Side-chain edits in a minibinder for lobster Tyrosine-protein kinase Lck-like 3

The target was Tyrosine-protein kinase Lck-like 3 from Homarus americanus.

Target sequence: MTSPVQLNNISHNSSSSTTSTSGGTDLPQLTWDSLRLVRNVGAGAFGVSHHGQLTLGNGDVTEVVVKILHTGKANTKEARVLHELAGAGGAPLLYGVTTEPHAIVMQYCQGVRLDSFLSCFKYDVHHRQKAYDATRVALAEFHAAGYAHMDLHAFNIIIDTSTSPYTCHLIDVGISERIWPNDDWC

Starting binder: MRRRRRRFYLSAQDAIFAIELTERVRKNPGASPRELFEELKEEFGIESDDEELFERFLRIARIMKRRR

Predicted structure:
């Protein structure tokens, strides 16, 4: 779903996000006018996700997912997890966050959702094994980065079959939890 | 130091097994989940006869199916 009226009314340059060095890790900040929404791709407990485009500082345009957070739910946990993962497990790279509206802007991951992959007659047992191998690698990277996904379903796994070996992207990381030192694993 | 309560999460292999079991249960609604589980164990080369393992994976598969 598209809602062009809300996009036209969004103020995005009112905050001063770089006026002082805090010594902590602040999330990258984006202005809303750098984004163009193309289509609605889903809704969840925290927000509505859109496929869109981000215009970078050099003028290049890249595909993104923009998750517009529900009013009163400006929870940036997913953005912080993505930022810390830094691509581990094929998780989407974080481009940044916006205010007014509050949104998380992340890499658009190319591929087929695993639930669709498993339902497609064109993918035989050999193809499934390649997808599972890629998923194993991604999960190992995710865990090595210090996180457990906690919401692992076939529709939260994207398989890019255009690479050899296949690439797996673990998405929807918003309920991921930190793995504590000396906690039981598995 | 006090041991913290373990938080349950899936290893990579367990997650893949659960995903495949979920799809088989979904695609075969008239089949026994036990039979599907045993078939999948053989395909994955798992030799455990642990009843707790069956109950764990069946619970996970039901949760994953419900999310659809």

Every structure and every effect on binding described here was computed by a prediction model, and none was measured.

1. Changing Ala12 to Ile, in the binder's first helix, was predicted to weaken binding relative to the starting design. The alanine had rested against target Arg136 and Leu139, whereas the mutant could not be placed reliably. The branched side chain may have been too bulky for this spot.

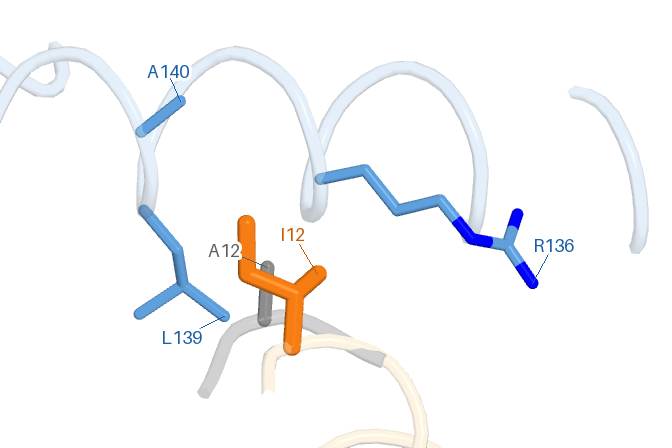
Ala12 to Ile beside target Arg136, Leu139 and Ala140, with the old side chain gray, the new one orange and the target's residues blue. Dashes in these pictures mark polar contacts in a single prediction; the text goes by what most predictions agree on, which may be fewer bonds.

2. Met64 to Ala, in the binder's C-terminal loop, was superior by the score and was carried forward. Methionine had packed against target His153, while alanine only grazed His153 and Phe155. Binder Arg67 also left His153, and binder Arg7 gained a backbone hydrogen bond with target Asp184. The benefit may therefore have come from adjustments elsewhere.

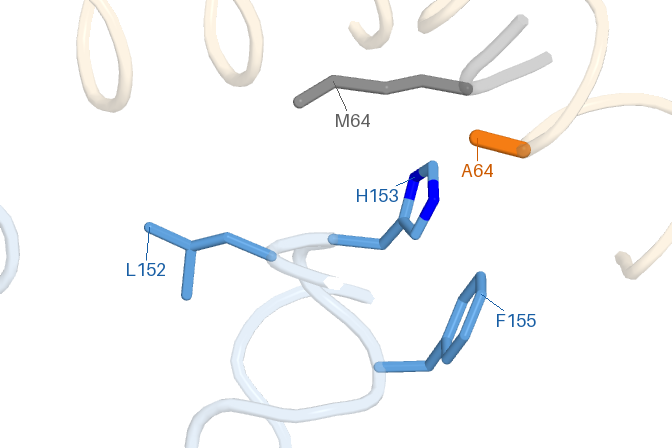
Met64 to Ala near target Leu152, His153 and Phe155.

3. A mutant combining Arg4 to Ile, Arg5 to Leu and Ile16 to Met was far inferior by the score. In the binder's N-terminal loop, Arg4 had formed a salt bridge with target Asp183, and Arg5 had lacked a lasting partner. Ile16, in the first helix, had lain against target Tyr132, Thr135 and Arg136. No dependable arrangement emerged, and no single edit could be blamed.

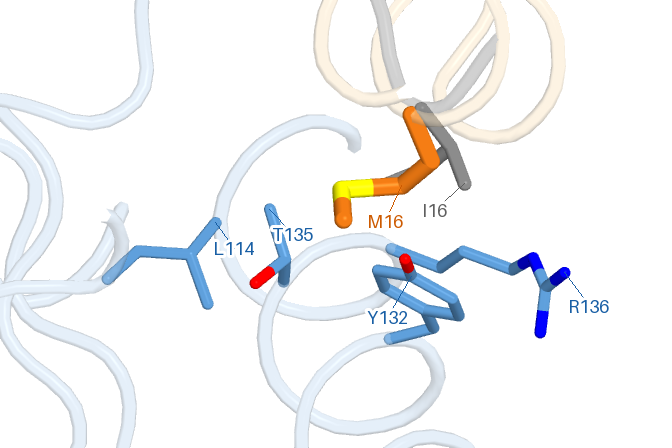
Ile16 to Met among target Leu114, Tyr132, Thr135 and Arg136.

4. Together, Arg7 to Gly, Tyr9 to Lys and Arg56 to His were predicted to weaken binding greatly. Binder Arg7 had bonded with target Glu177 and Asp184, and Arg56 had brushed target Cys186. The ring of Tyr9 had met target His143, Ala148, Ile179 and Trp185, a largely nonpolar patch that probably suited a charged lysine poorly. The mutant's placement was too uncertain to confirm this.

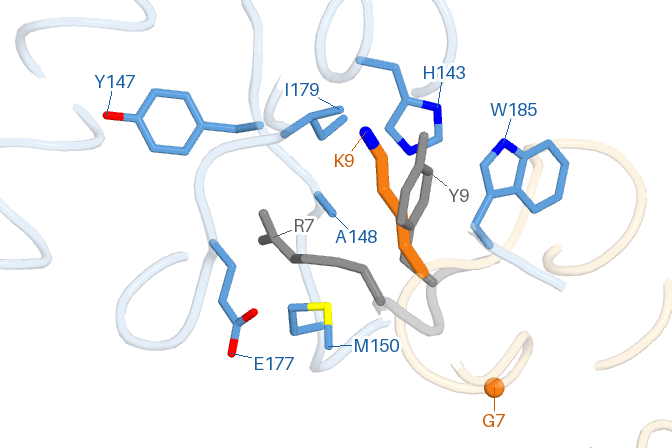
Tyr9 to Lys and Arg7 to Gly, laid onto the earlier pose, near target His143, Ala148, Glu177, Ile179 and Trp185.

5. Tyr9 to Pro, Ala12 to Gln and Ile60 to Val gave a mutant far inferior by the score. The model found no convincing fit. Proline removed the binder's ring from target His143 and Ile179, and glutamine may have crowded target Arg136 and Leu139. Ile60, in the binder's third helix, had only skimmed target His153.

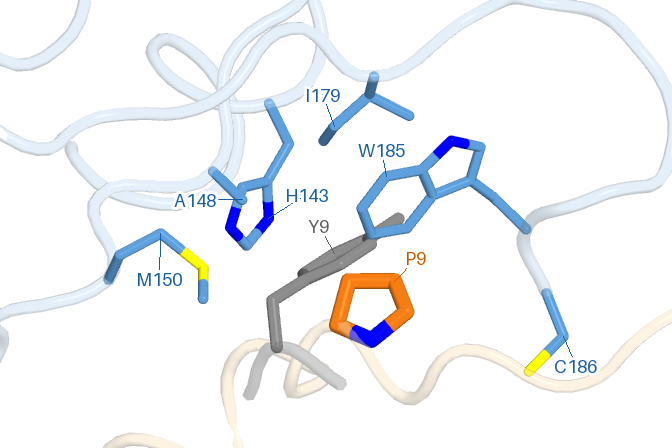
Tyr9 to Pro with target His143, Ala148, Ile179 and Trp185.

6. Made alone, Arg56 to His in the binder's third helix was predicted to weaken binding. Its faint contact with target Cys186 disappeared, as did the packing of binder Phe8 on that cysteine and the backbone bond from binder Arg7 to target Asp184. The arginine may have helped position the N-terminal loop. The larger loss in mutant 4 presumably involved its other edits.

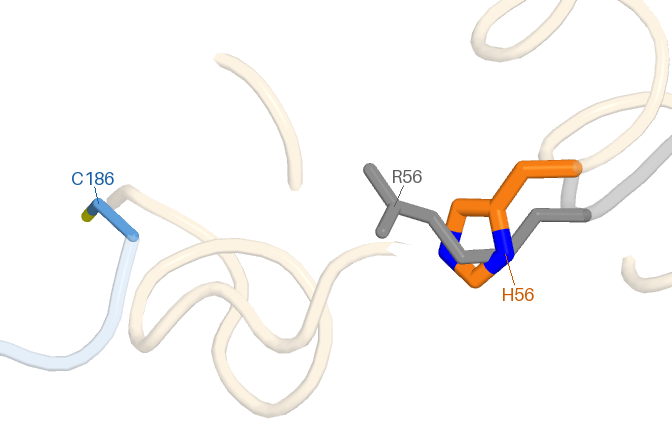
Arg56 to His near target Cys186.

7. Three edits in the binder's first helix, Asp14 to Ile, Ile16 to Asp and Glu23 to Tyr, were jointly far inferior by the score. Asp16 formed a salt bridge with target Arg136 but gave up Tyr132 and Thr135. Ile14 grazed target Leu139 and Leu152, and position 23 moved from target Leu118 to Arg128. The binder shifted, its Arg6 taking over the partners of Arg7. The new ion pair apparently could not offset the lost packing and other changes.

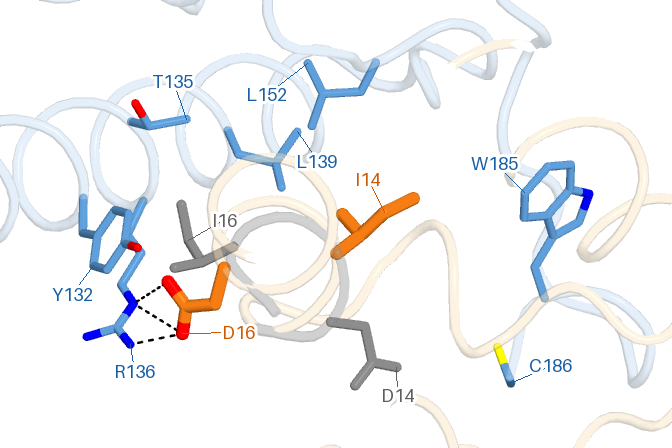
Ile16 to Asp and Asp14 to Ile with target Tyr132, Thr135, Arg136, Leu139 and Leu152.

8. Ala12 to Pro, Asp14 to Glu and Arg67 to Lys were together predicted to strengthen binding, and all three joined Ala64 in the best design so far. Pro12 kept alanine's contacts with target Arg136 and Leu139 and added Ala140 and His143. Position 14 still had no stable partner, and Lys67 preserved the contacts with target Asp151 and Phe155. Binder Phe8 traded target Cys186 for Met150, while binder Arg7 lost its bonds. Proline is compact and often fits near the start of a helix, making it a plausible but unproven source of the gain.

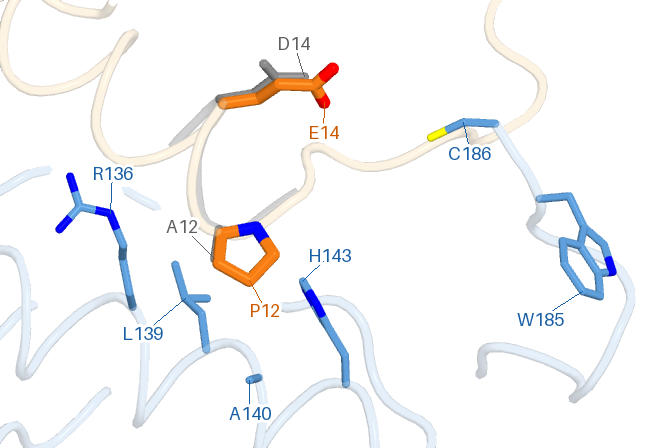
Ala12 to Pro and Asp14 to Glu with target Arg136, Leu139, Ala140 and His143.

9. On its own, Tyr9 to Lys was inferior by the score. The binder's tyrosine had covered target His143, Ala148 and Ile179. Lysine retained only Ala148 and added a salt bridge to target Asp183, which suggested that the ring's broad packing was worth more than a charge pair.

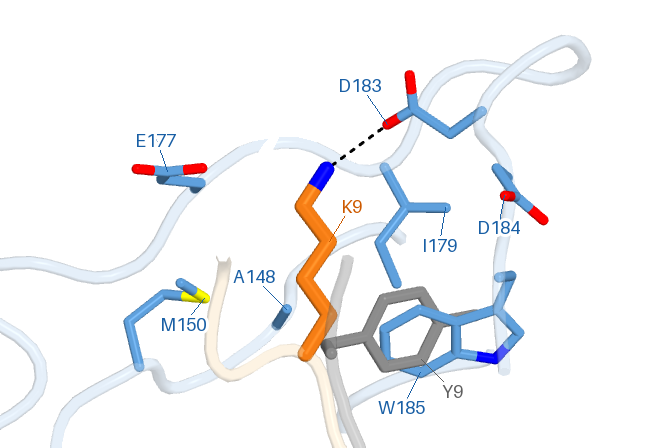
Tyr9 to Lys near target Ala148, Ile179 and Asp183.

10. Much weaker binding was predicted for Arg6 to Ile, Pro12 to Gln and Ile19 to His. Binder Arg6 had made no persistent contact, but Pro12 had nestled by target Leu139 and Ala140, and Ile19 had touched target Leu114. Polar replacements at these two sites may have been costly, although the complex was too uncertain to show how.

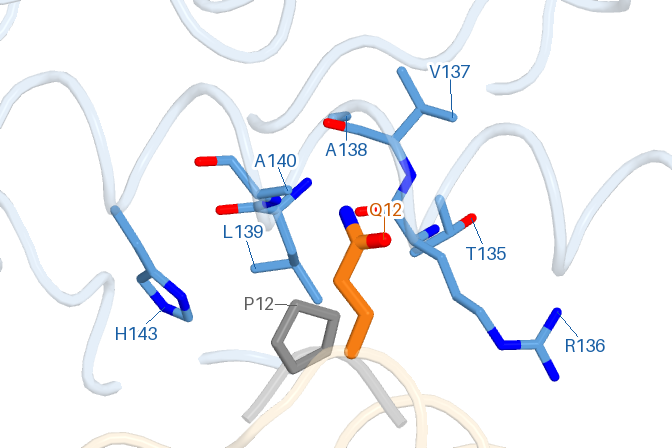
Pro12 to Gln, laid onto the earlier pose, beside target Arg136, Leu139, Ala140 and His143.

11. The mutant with Arg5 to Lys, Ile16 to Leu and Glu23 to Ile was far inferior by the score. It had no trustworthy placement. Binder Arg5 had been unengaged, Ile16 had met target Tyr132, Thr135 and Arg136, and Glu23 had leaned on target Leu118. Since leucine is about as hydrophobic as isoleucine, shape may have mattered at position 16, but that edit was not isolated.

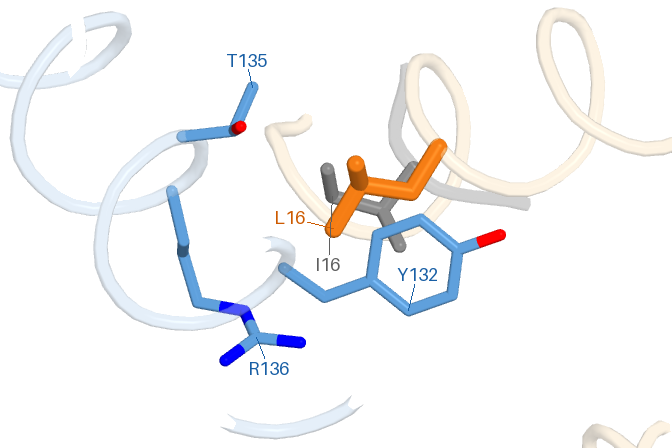
Ile16 to Leu against target Tyr132, Thr135 and Arg136.

12. Phe8 to Met, in the binder's N-terminal loop, left predicted binding essentially unchanged and was not kept. Phenylalanine had packed against target Ala148, Met150 and Glu177, whereas methionine scarcely reached Met150. The contacts did not explain why this cost so little.

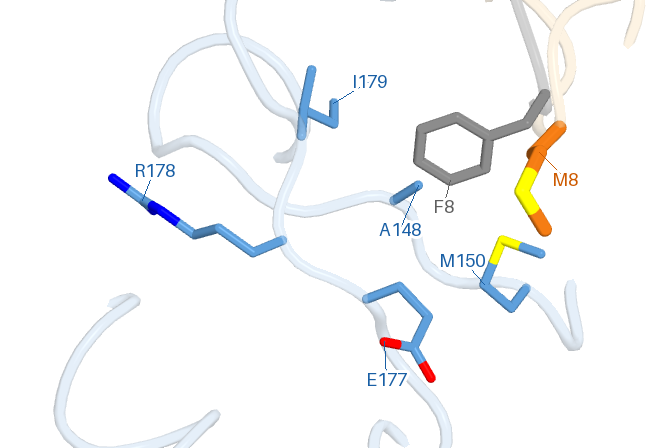
Phe8 to Met near target Ala148, Met150 and Glu177.

13. Lys27 to Ser, in the binder's first helix, was about level by the score, so lysine stayed. A glancing contact with target Leu118 gave way to one with target Lys122, as might be expected at the rim of an interface. Binder Ile16 lost its packing on target Arg136 without evident penalty.

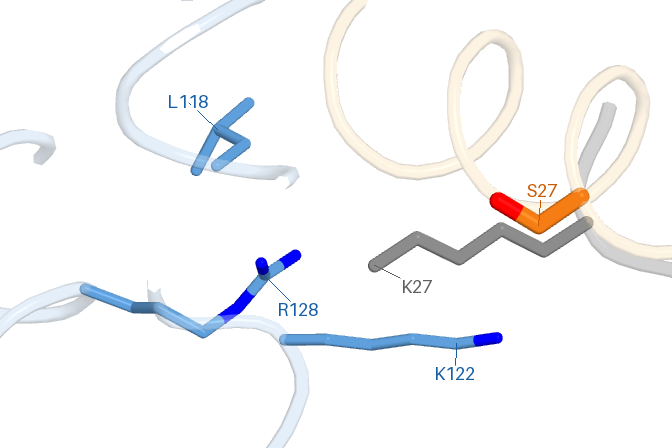
Lys27 to Ser with target Leu118, Lys122 and Arg128.

14. Combining Phe8 to Trp, Glu20 to Val and Ile63 to Ser was predicted to strengthen binding, and this mutant became the best design so far. The larger ring of Trp8 kept target Ala148, Met150 and Glu177 and reached Ile179. Val20 surrendered a salt bridge to target Arg128 and a hydrogen bond to Tyr132, but packed on both Tyr132 and Leu118. Ser63 let go of target His153. As the binder shifted, its Ile19 moved from target Leu114 to Leu152 and Ala154, and its Glu23 also reached Ala154. Wider nonpolar packing plausibly outweighed the lost polar bonds, though the credit could not be divided.

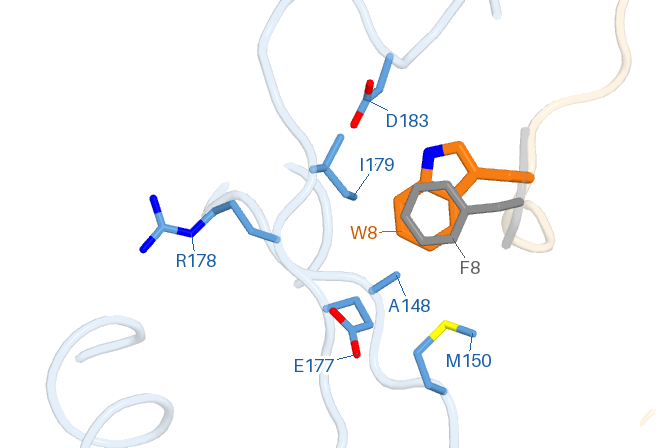
Phe8 to Trp beside target Ala148, Met150, Glu177 and Ile179.

15. Trp8 to Met, Tyr9 to Lys and Arg59 to Met were together inferior by the score. Both of the binder's loop rings were removed from target Ala148 and Ile179. Met8 found no regular partner, and Lys9 lay against target Trp185. Binder Pro12 also lost target His143, and binder Gln13 its hydrogen bond to target Arg136. Position 59 was unengaged before and after, so the loop edits were the likelier cause.

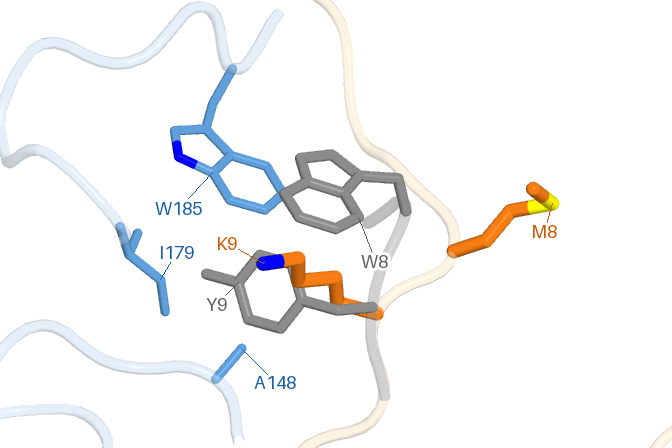
Trp8 to Met and Tyr9 to Lys, with the old binder laid onto the new pose, near target Ala148, Ile179 and Trp185.

16. With Trp8 to Lys, Pro12 to Tyr and Glu23 to Leu, binding was predicted to weaken. Tyr12 kept proline's partners and added a hydrogen bond to target His143, while Leu23 met target Asp115 and Ala154. However, Lys8 lost tryptophan's packing, binder Tyr9 left target His143 and Ile179, and binder Gln13 lost its bond to target Arg136. The bulky tyrosine may have gained its bond at its neighbors' expense.

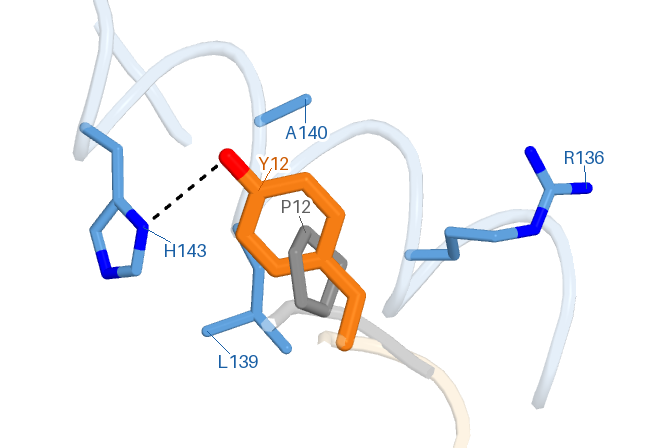
Pro12 to Tyr among target Arg136, Leu139, Ala140 and His143.

17. Ser63 to Arg, in the binder's third helix, made no appreciable difference by the score and was not adopted. Neither side chain engaged the target consistently, which probably explained the indifference to size and charge.

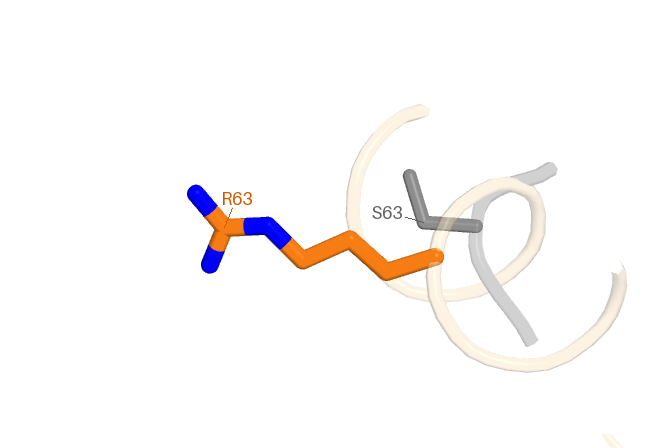
Ser63 to Arg, with no target residue close enough to be drawn.

18. Phe44 to Tyr, in the binder's second helix, was predicted to weaken binding greatly. Both rings packed on target Tyr132. Binder Trp8 gained a hydrogen bond to target Asp183, while binder Gln13 lost its own to target Arg136. The added hydroxyl may have been hard to accommodate, but the contacts did not account for so large a loss.

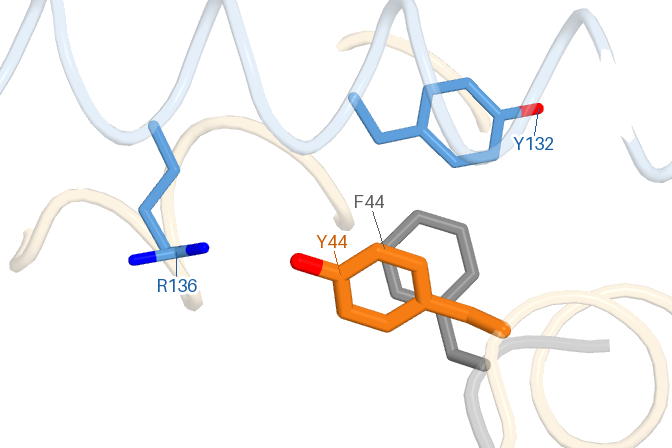
Phe44 to Tyr beside target Tyr132 and Arg136.

The best design overall was mutant 14, which was far superior to the start by the score and had a confidently predicted interface. It carried Phe8 to Trp, Ala12 to Pro, Asp14 to Glu, Glu20 to Val, Ile63 to Ser, Met64 to Ala and Arg67 to Lys.

Final binder: MRRRRRRWYLSPQEAIFAIVLTERVRKNPGASPRELFEELKEEFGIESDDEELFERFLRIARSAKRKR

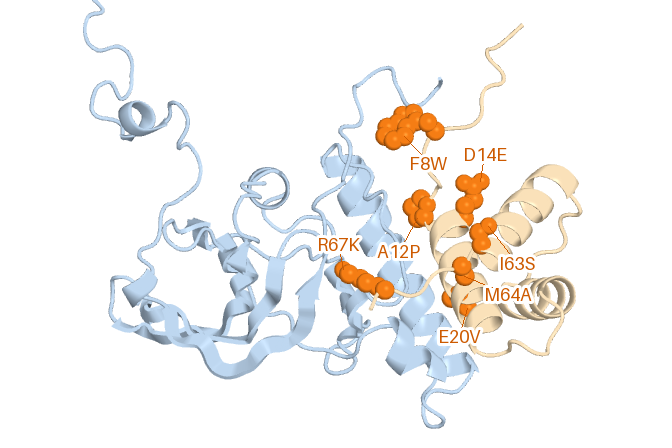
The whole final complex, with the target pale blue, the binder pale orange and the side chains that differ from the start as orange spheres.

The predictions favored a binder whose N-terminal loop laid aromatic rings over target Ala148 and Ile179. The evidence was clearest for Tyr9, since Trp8 arrived with other edits and methionine had matched phenylalanine there. Along the first helix, they favored compact Pro12 against target Leu139, Ala140 and His143, and Gln13 bonded to target Arg136. Branched nonpolar residues continued that face: Ile16 on target Tyr132 and Thr135, Ile19 on Leu152 and Ala154, and Val20 on Leu118 and Tyr132. Binder Phe44 and the untested Glu43 also met Tyr132, with Glu43 pairing with target Arg128. Near the binder's C-terminus, alanine was preferred to methionine at 64, and Lys67 paired with target Asp172.

The predictions disfavored lysine at binder position 9, isoleucine at 12, tyrosine at 44 and histidine at 56. Every mutant that replaced Ile16 or put glutamine or tyrosine at 12 also lost ground, though always with other edits present. Positions 27 and 63 tolerated the changes tried. Overall, the predictions favored preserving well-fitted packing over exchanging it for a new salt bridge or hydrogen bond.